Engineer: Which two chains are we starting from?

Analyst: The target is a CBM2 domain-containing protein, possibly only one domain of it. The binder is a nanobody, and both chains are numbered sequentially.

Target sequence: MAVYSVVNSWSGGFQGSVEVMNHGTSPLNGWAVQWKPGTGTTIGSAWNGALTKGSDGSVTVRNVDHNRVINPDGSVTFGFTATSSGNNFPVGTIGCVG

Starting binder sequence: QVQLQESGGGLVQSGGSLRLSCAASRNISSFPWMGWYRQAPGNQRELVASILSNGSTDYVDSVKGRFTISRDIAENTVYLQMNSLNPEDTAVYYCKGALVINGEWVHYWGKGTQVTVSS

Folding the sequences together gives this model.
Amino acid sequence: MAVYSVVNSWSGGFQGSVEVMNHGTSPLNGWAVQWKPGTGTTIGSAWNGALTKGSDGSVTVRNVDHNRVINPDGSVTFGFTATSSGNNFPVGTIGCVG
Amino acid sequence: QVQLQESGGGLVQSGGSLRLSCAASRNISSFPWMGWYRQAPGNQRELVASILSNGSTDYVDSVKGRFTISRDIAENTVYLQMNSLNPEDTAVYYCKGALVINGEWVHYWGKGTQVTVSS
């Protein structure tokens, strides 16, 4: 389960923070978050996660070595930058692939 | 600083209904995620239901069709409607919220409310 919030914004871009939560009763060993940004939004870079962009416009961020394991009721956080022509980004709109 | 306070727990007979309330000291629309957990004696605490800021909900399989999470932004409250209760639903129920403060994800828990379902 992943949820995001905009933590900083400016003309033409924003910085997002994503929390990847383990709501299960067993440790997760590896995680990935995938979504398609809205029209006019381009993901630039990411940290604490390995960013991959698909040819269909999808974006995938996978764990890095140091945050691969998420214990029950635990979470990990990754950040990203994006460019966008709009300024109103609803919080909690990223789907989860776990 | 955010405070979450649960209410609405109690003793109910099997097959009955209860509605739990979680009153927040901060505008609940600013929480990207809120959820209800429960912990029965001798068990790990488990997520029961969650609601995103866009209104999307999710449930654990054991409560699907019986429990409904909802919110009232004007009342600043998240609810858990629990129908068709059975003794296995007996637990302390906790409200939880998550949001970003100063660039950091912060989690808040309520103190819990007891739900007891008798046969």

Engineer: What does the site look like?

Analyst: It is mostly a strand surface on the target, with greasy M1, V3, V7 and M21 beside polar S5 and S17 and acidic E19. H23 sits in a neighboring loop. On the binder, W33 in CDR1 packs on M1, V3, M21 and H23. Framework Y37 hydrogen-bonds to H23, and L47 packs on it. In CDR3, V100 covers S5 and V7, W105 spans V3, Y4, S5 and E19 with a hydrogen bond to S17, and H107 hydrogen-bonds to E19. Structures and binding effects alike are calculated here, not measured in a lab.

Engineer: The first step is in CDR2: L52Y, an aliphatic side chain to an aromatic one. What happens?

Analyst: With L52Y, predicted affinity is essentially unchanged, so the starting design remains the working design. L52 only grazes V3 and G92, while Y52 packs on T93. Meanwhile W33 loses its packing on M21, which may offset the gain.

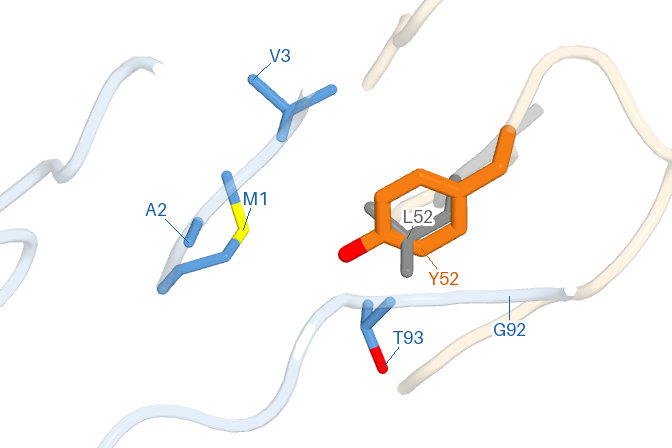
Close-up of L52Y, with the old side chain gray, the new one orange and the target's residues M1, A2, V3, G92 and T93 blue. The close-ups each come from a single predicted structure, whose polar contacts are dashed; a bond that most other predictions lack is treated as absent in the text.

Engineer: Next door is S53E, which brings in a negative charge. Does it matter?

Analyst: S53E leaves predicted binding about level, and it is not carried forward. S53 makes only marginal contact with V91 and G92. The model doesn't place E53 reliably, so the contacts can't explain the result.

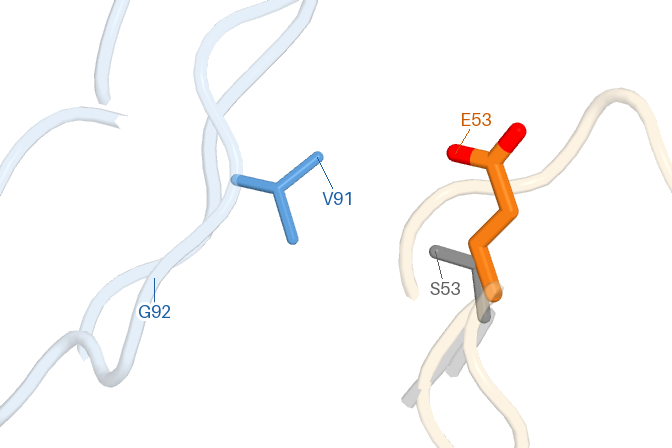
Close-up of S53E, with target residues V91 and G92.

Engineer: Now CDR3, with G103Y: no side chain to a large aromatic one.

Analyst: G103Y is predicted to bind better, and it becomes the working design. G103 has no lasting contact with the target, whereas Y103 packs on V7. W33 gives up its packing on H23 in the same model. The likely reason for the gain is that an aromatic ring covers greasy surface that glycine leaves bare.

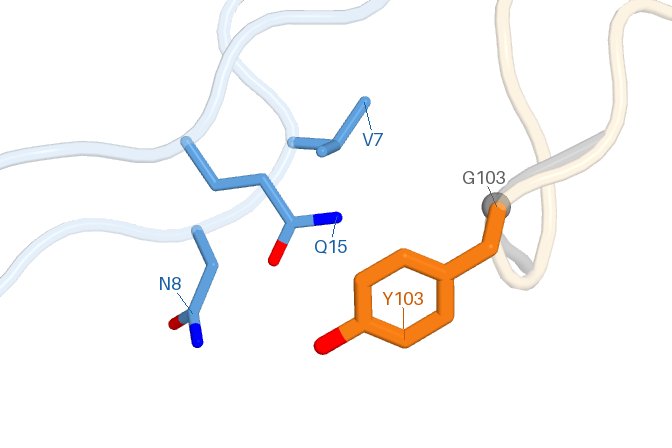
Close-up of G103Y, with target residues V7, N8 and Q15.

Engineer: This step pairs S50V in CDR2 with H107R in CDR3. Arginine should like an acidic neighbor, so how does the pair do?

Analyst: S50V with H107R is predicted to bind far worse, so the G103Y design stays. S50 touches M1 only lightly, but H107 hydrogen-bonds to E19. Neither new residue has a reliable modelled position. Opposite charge alone evidently doesn't guarantee a replacement for that hydrogen bond, though two mutations share the result.

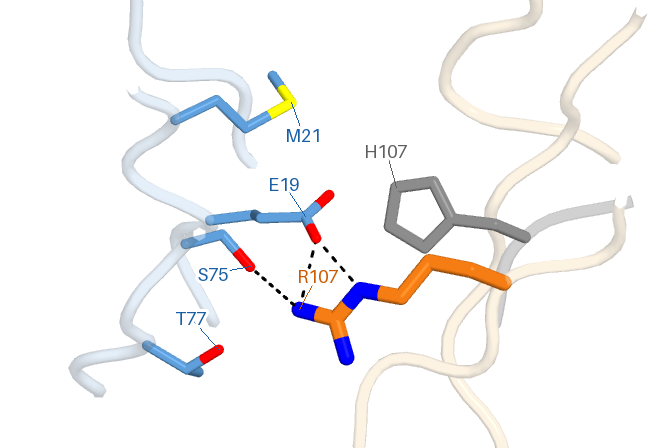
Close-up of H107R, with target residues E19, M21, S75 and T77.

Engineer: Back in CDR2, S56T adds one methyl group. Any effect?

Analyst: S56T makes no real difference to predicted binding, and the working design is kept. Neither S56 nor T56 holds a steady contact with the target, which fits the flat result.

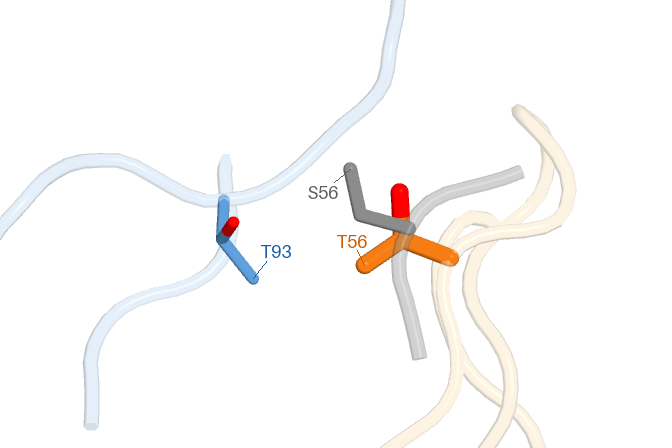
Close-up of S56T, with target residue T93.

Engineer: A98H, in CDR3, swaps a small side chain for a polar ring. What is its effect?

Analyst: The predicted effect of A98H is positive, and the mutation joins the working design. A98 makes no steady contact, while H98 hydrogen-bonds to E19. W33 also packs on H23 again. Histidine probably helps by giving the acidic residue a polar partner that alanine cannot offer.

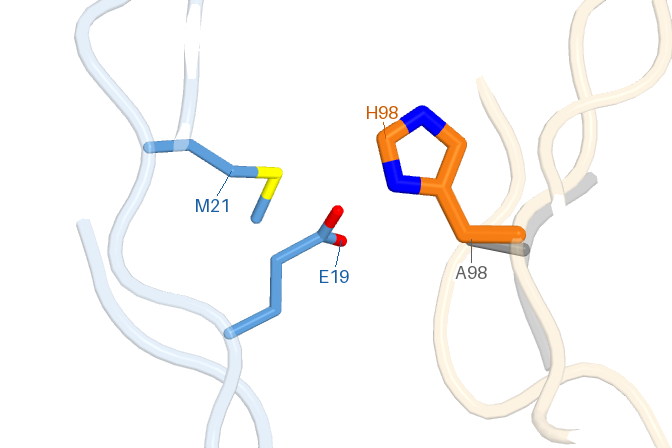
Close-up of A98H, with target residues E19 and M21.

Engineer: V100M, also in CDR3, keeps the side chain greasy but makes it longer.

Analyst: V100M is expected to reduce affinity, so V100 stays. The local contacts look no poorer: V100 packs on V7, M100 packs on both S5 and V7, and H98 picks up packing on M21. However, W105 loses its packing on S17, and that disturbance may be the cost.

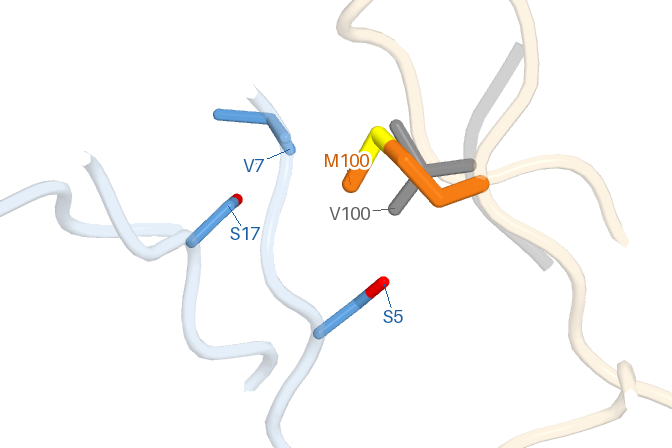
Close-up of V100M, with target residues S5, V7 and S17.

Engineer: Here S50V comes alone, on the design that carries Y103 and H98.

Analyst: On its own, S50V is predicted to bind worse, and it is dropped. S50 has no steady contact in this model and V50 merely brushes M1, so the contacts don't account for the loss. The drop is smaller than when H107R came along, which hints that R107 did harm of its own, though the background differs.

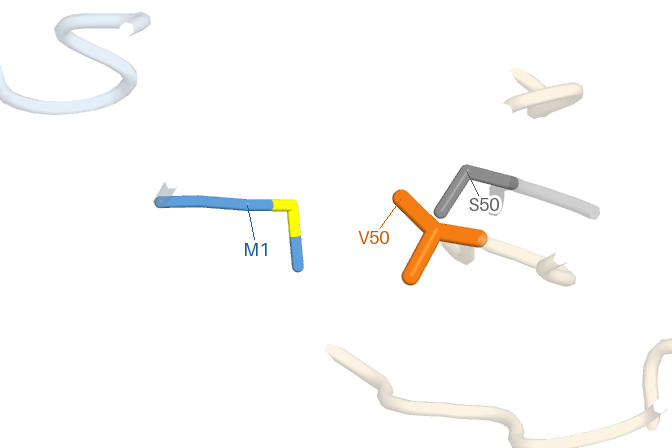
Close-up of S50V, with target residue M1.

Engineer: Four mutations arrive together: P32A in CDR1, N54D in CDR2, and E104K and W105F in CDR3.

Analyst: Predicted binding is far weaker with P32A, N54D, E104K and W105F, and the working design stands. The visible change is at 105. W105 packs on V3, Y4, S5, S17, E19 and T77 and hydrogen-bonds to S17; F105 keeps S17, E19 and T77, adds V18, and loses the rest, including the hydrogen bond. Phenylalanine is smaller and has no polar ring nitrogen, a plausible cause. A32 loses a faint touch on Y4, D54 still skims V91, and position 104 has no steady contact either way. The four can't be separated.

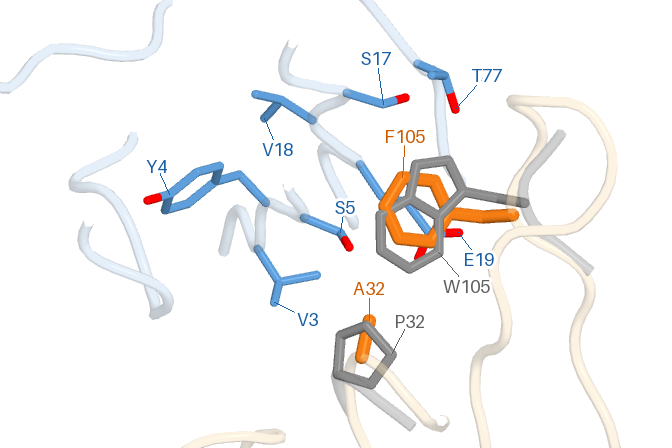
Close-up of W105F and P32A, with target residues V3, Y4, S5, S17, V18, E19 and T77.

Engineer: H98V and W105I put aliphatic side chains at two CDR3 positions.

Analyst: H98V with W105I is predicted to bind far worse, and neither is kept. H98's hydrogen bond to E19 and W105's wide contact patch are both at stake, and the model finds no dependable placement for V98 or I105. Valine cannot hydrogen-bond through its side chain, and isoleucine has no aromatic surface, so both may contribute.

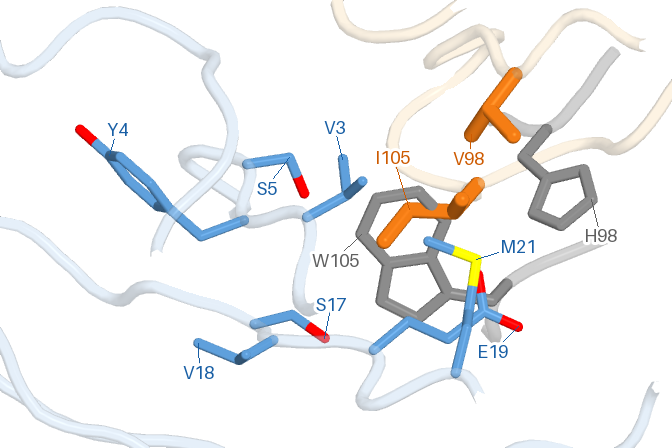
Close-up of W105I and H98V, with target residues V3, Y4, S5, S17, V18, E19 and M21.

Engineer: D58K reverses a charge in CDR2, and V100T makes a CDR3 side chain polar. Together?

Analyst: The D58K and V100T pair is predicted to bind better, and both enter the working design. D58 has no steady contact; K58 packs on M1. V100 packs on V7, while T100 packs on S5 and V7 and hydrogen-bonds to S5. Threonine plausibly suits a spot where polar and greasy residues meet, but the pair shares the credit.

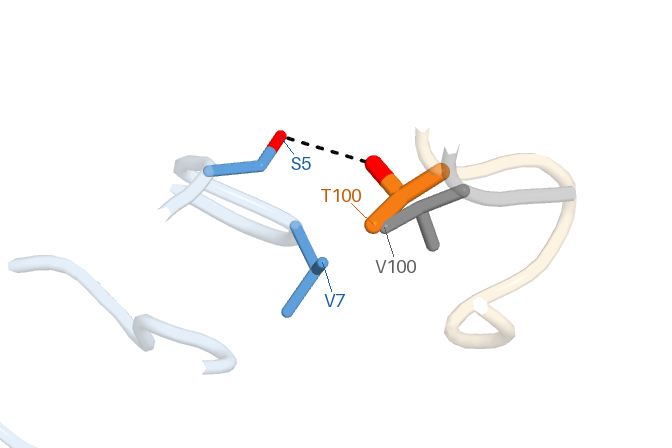
Close-up of V100T, with target residues S5 and V7.

Engineer: The next step is P32Y and W33Q in CDR1, with N54Y and S56Y in CDR2.

Analyst: P32Y, W33Q, N54Y and S56Y together cause a large predicted loss, so the working design is unchanged. P32 packs on S5, W33 on M1, V3, M21 and H23, and N54 just reaches V91; S56 has no steady contact. None of the replacements is placed with confidence. Giving up W33's broad aromatic surface for polar glutamine is a likely contributor, not a proven one.

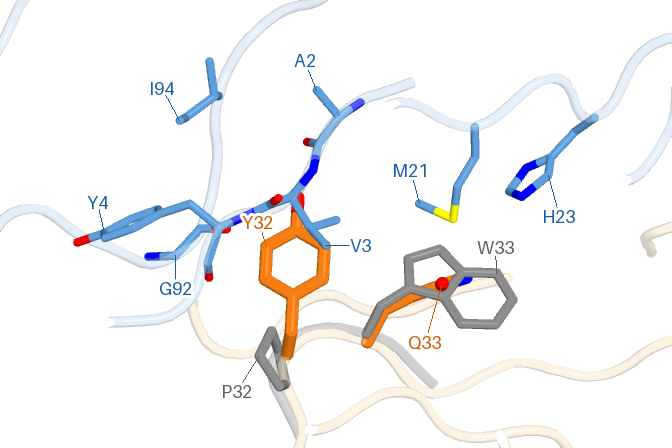
Close-up of P32Y and W33Q, the variant laid onto the earlier design's pose, with target residues A2, V3, Y4, M21, H23, G92 and I94.

Engineer: W105I returns, this time with N54S in CDR2.

Analyst: N54S with W105I is again predicted to bind far worse, and W105 remains. N54 has only a slight contact with V91, while W105 carries its wide patch and the hydrogen bond to S17. Neither new side chain has a trustworthy position. W105I is common to both steep losses, so it is the likelier culprit.

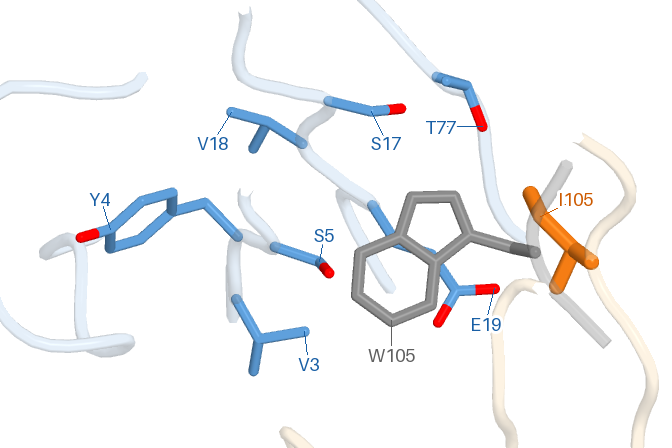
Close-up of W105I, the variant laid onto the earlier design's pose, with target residues V3, Y4, S5, S17, V18, E19 and T77.

Engineer: In CDR3, T100V comes with Y103L, so two side chains turn aliphatic.

Analyst: T100V with Y103L is predicted to bind worse, and T100 and Y103 stay. V100 keeps V7 but loses S5, hydrogen bond included. Y103 packs on V7, N8 and Q15; L103 holds only V7. Both replacements lack the polar group of the originals, which probably costs them at this mixed surface.

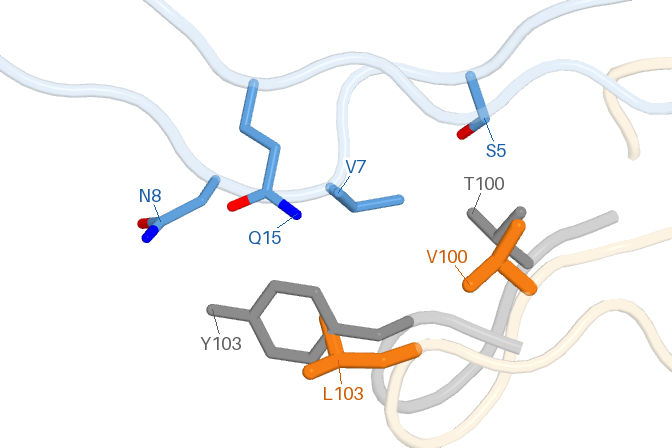
Close-up of Y103L and T100V, with target residues S5, V7, N8 and Q15.

Engineer: S50V gets another look, now beside K58 and T100.

Analyst: S50V is once more expected to reduce affinity, and S50 is retained. Both S50 and V50 touch M1 only lightly. Y103 loses its packing on N8, but whether that explains the loss is unclear.

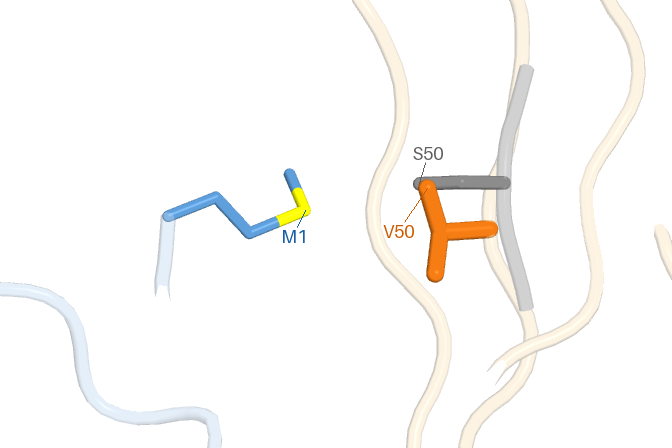
Close-up of S50V in the design with K58 and T100, with target residue M1.

Engineer: Then P32V in CDR1 with S50T, N54Y and S56T in CDR2.

Analyst: Predicted binding is weaker with P32V, S50T, N54Y and S56T, so none is adopted. P32's packing on S5 becomes V32's packing on V3. T50 still grazes M1, Y54 loses the faint V91 contact, and T56 adds nothing steady. K58 also stops packing on M1, a possible reason, though no single mutation can be blamed.

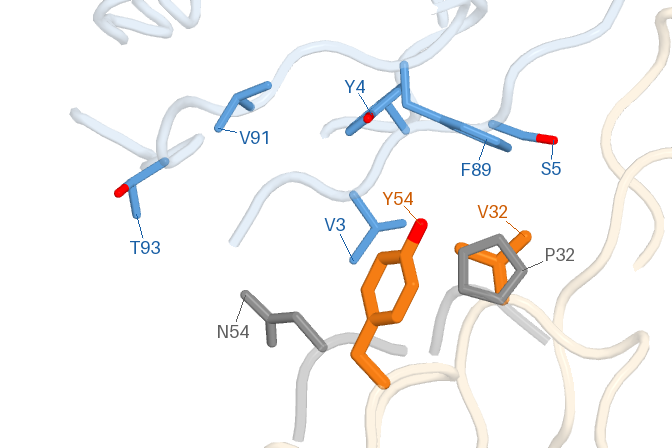
Close-up of P32V and N54Y, with target residues V3, Y4, S5, F89, V91 and T93.

Engineer: Another group of four: P32A in CDR1, and S50G, L52V and G55D in CDR2.

Analyst: P32A, S50G, L52V and G55D together are predicted to enhance affinity, and all four are carried forward. Oddly, their own contacts shrink. A32 skims V3 and Y4 where P32 packed on S5, G50 loses its light touch on M1, V52 brushes V3 instead of packing on T93, and D55, like G55, has no steady contact. The gain appears at Y37, which now hydrogen-bonds to H23 and packs on it. Smaller side chains may let the binder settle better there, but which mutation matters is unknown.

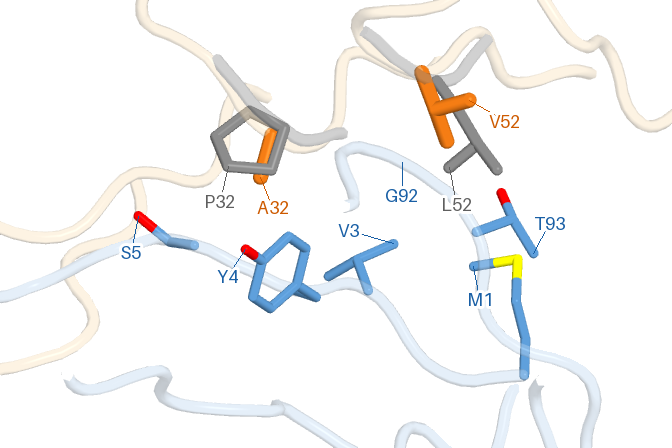
Close-up of P32A and L52V, with target residues M1, V3, Y4, S5, G92 and T93.

Engineer: S53R puts a long, positively charged side chain in CDR2.

Analyst: S53R brings no clear change in predicted binding, and S53 stays. S53 barely reaches V91, while R53's side chain hydrogen-bonds to the backbone of Y4. The contacts don't show why that new bond brings no benefit.

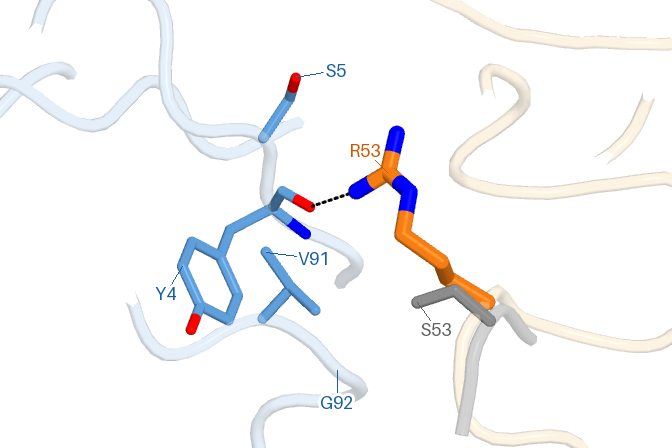
Close-up of S53R, with target residues Y4, S5, V91 and G92.

Engineer: And N54H with K58S, both in CDR2?

Analyst: The predicted effect of N54H with K58S is negative, and the working design holds. H54 loses N54's slight contact with V91, S58 loses K58's packing on M1, and Y37 no longer packs on H23. Serine is probably too short to cover M1 as lysine does, though N54H may share the blame.

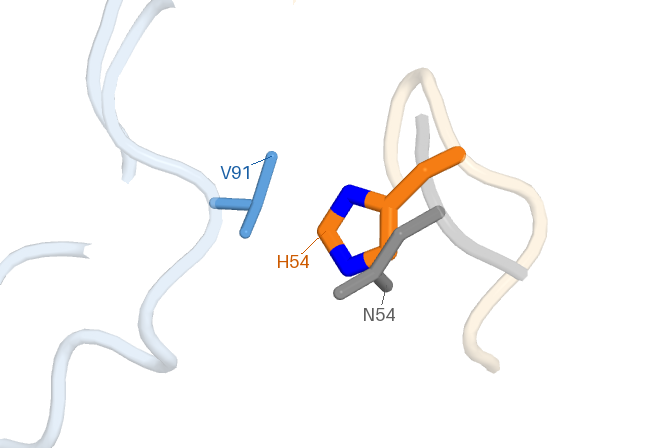
Close-up of N54H, with target residue V91.

Engineer: So which design comes out on top?

Analyst: The one carrying G103Y, A98H, D58K, V100T, P32A, S50G, L52V and G55D. It is predicted to bind far better than the starting design, with a confident modelled interface.

Final binder sequence: QVQLQESGGGLVQSGGSLRLSCAASRNISSFAWMGWYRQAPGNQRELVAGIVSNDSTKYVDSVKGRFTISRDIAENTVYLQMNSLNPEDTAVYYCKGHLTINYEWVHYWGKGTQVTVSS

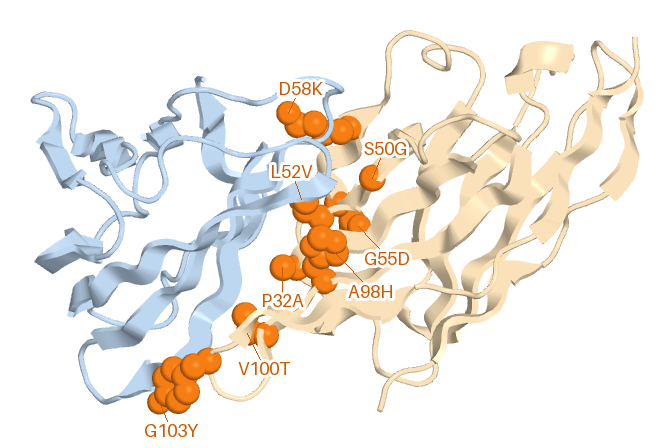
The whole final complex, with the target pale blue, the binder pale orange and the side chains that differ from the start shown as orange spheres.

Engineer: What does this target want from a binder?

Analyst: The predictions favor a large aromatic at 105, where tryptophan spans the strands from V3 to T77 and hydrogen-bonds to S17. Every step replacing it is predicted far worse, though always alongside other mutations. W33 plays a similar part over M1, V3 and H23, with weaker evidence, since it changes only within a group of four.

E19 favors polar partners. H98 earns its place alone; H107 also hydrogen-bonds there, and its one replacement, arginine, comes in a poor pair. At 103, a tyrosine over V7, N8 and Q15 is favored over glycine, and probably over leucine. At 100, threonine looks best for meeting both S5 and V7, while methionine alone is predicted worse than valine. A lysine at 58 seems useful over M1, but it is never tested alone. Y37 and L47 meet H23 and are never varied.

Engineer: And what should a designer avoid?

Analyst: Avoid valine at 50, which is predicted worse both times it is tried alone; glycine there belongs to a favorable group. Positions 53 and 56 tolerate the single changes tried without any predicted gain. Changes at 54 appear only in losing groups, so its role stays open, as do the separate effects at 32, 52 and 55. The broader lesson is to match greasy surface with large side chains, give E19 and the serines polar partners, and treat any grouped result as a clue rather than proof.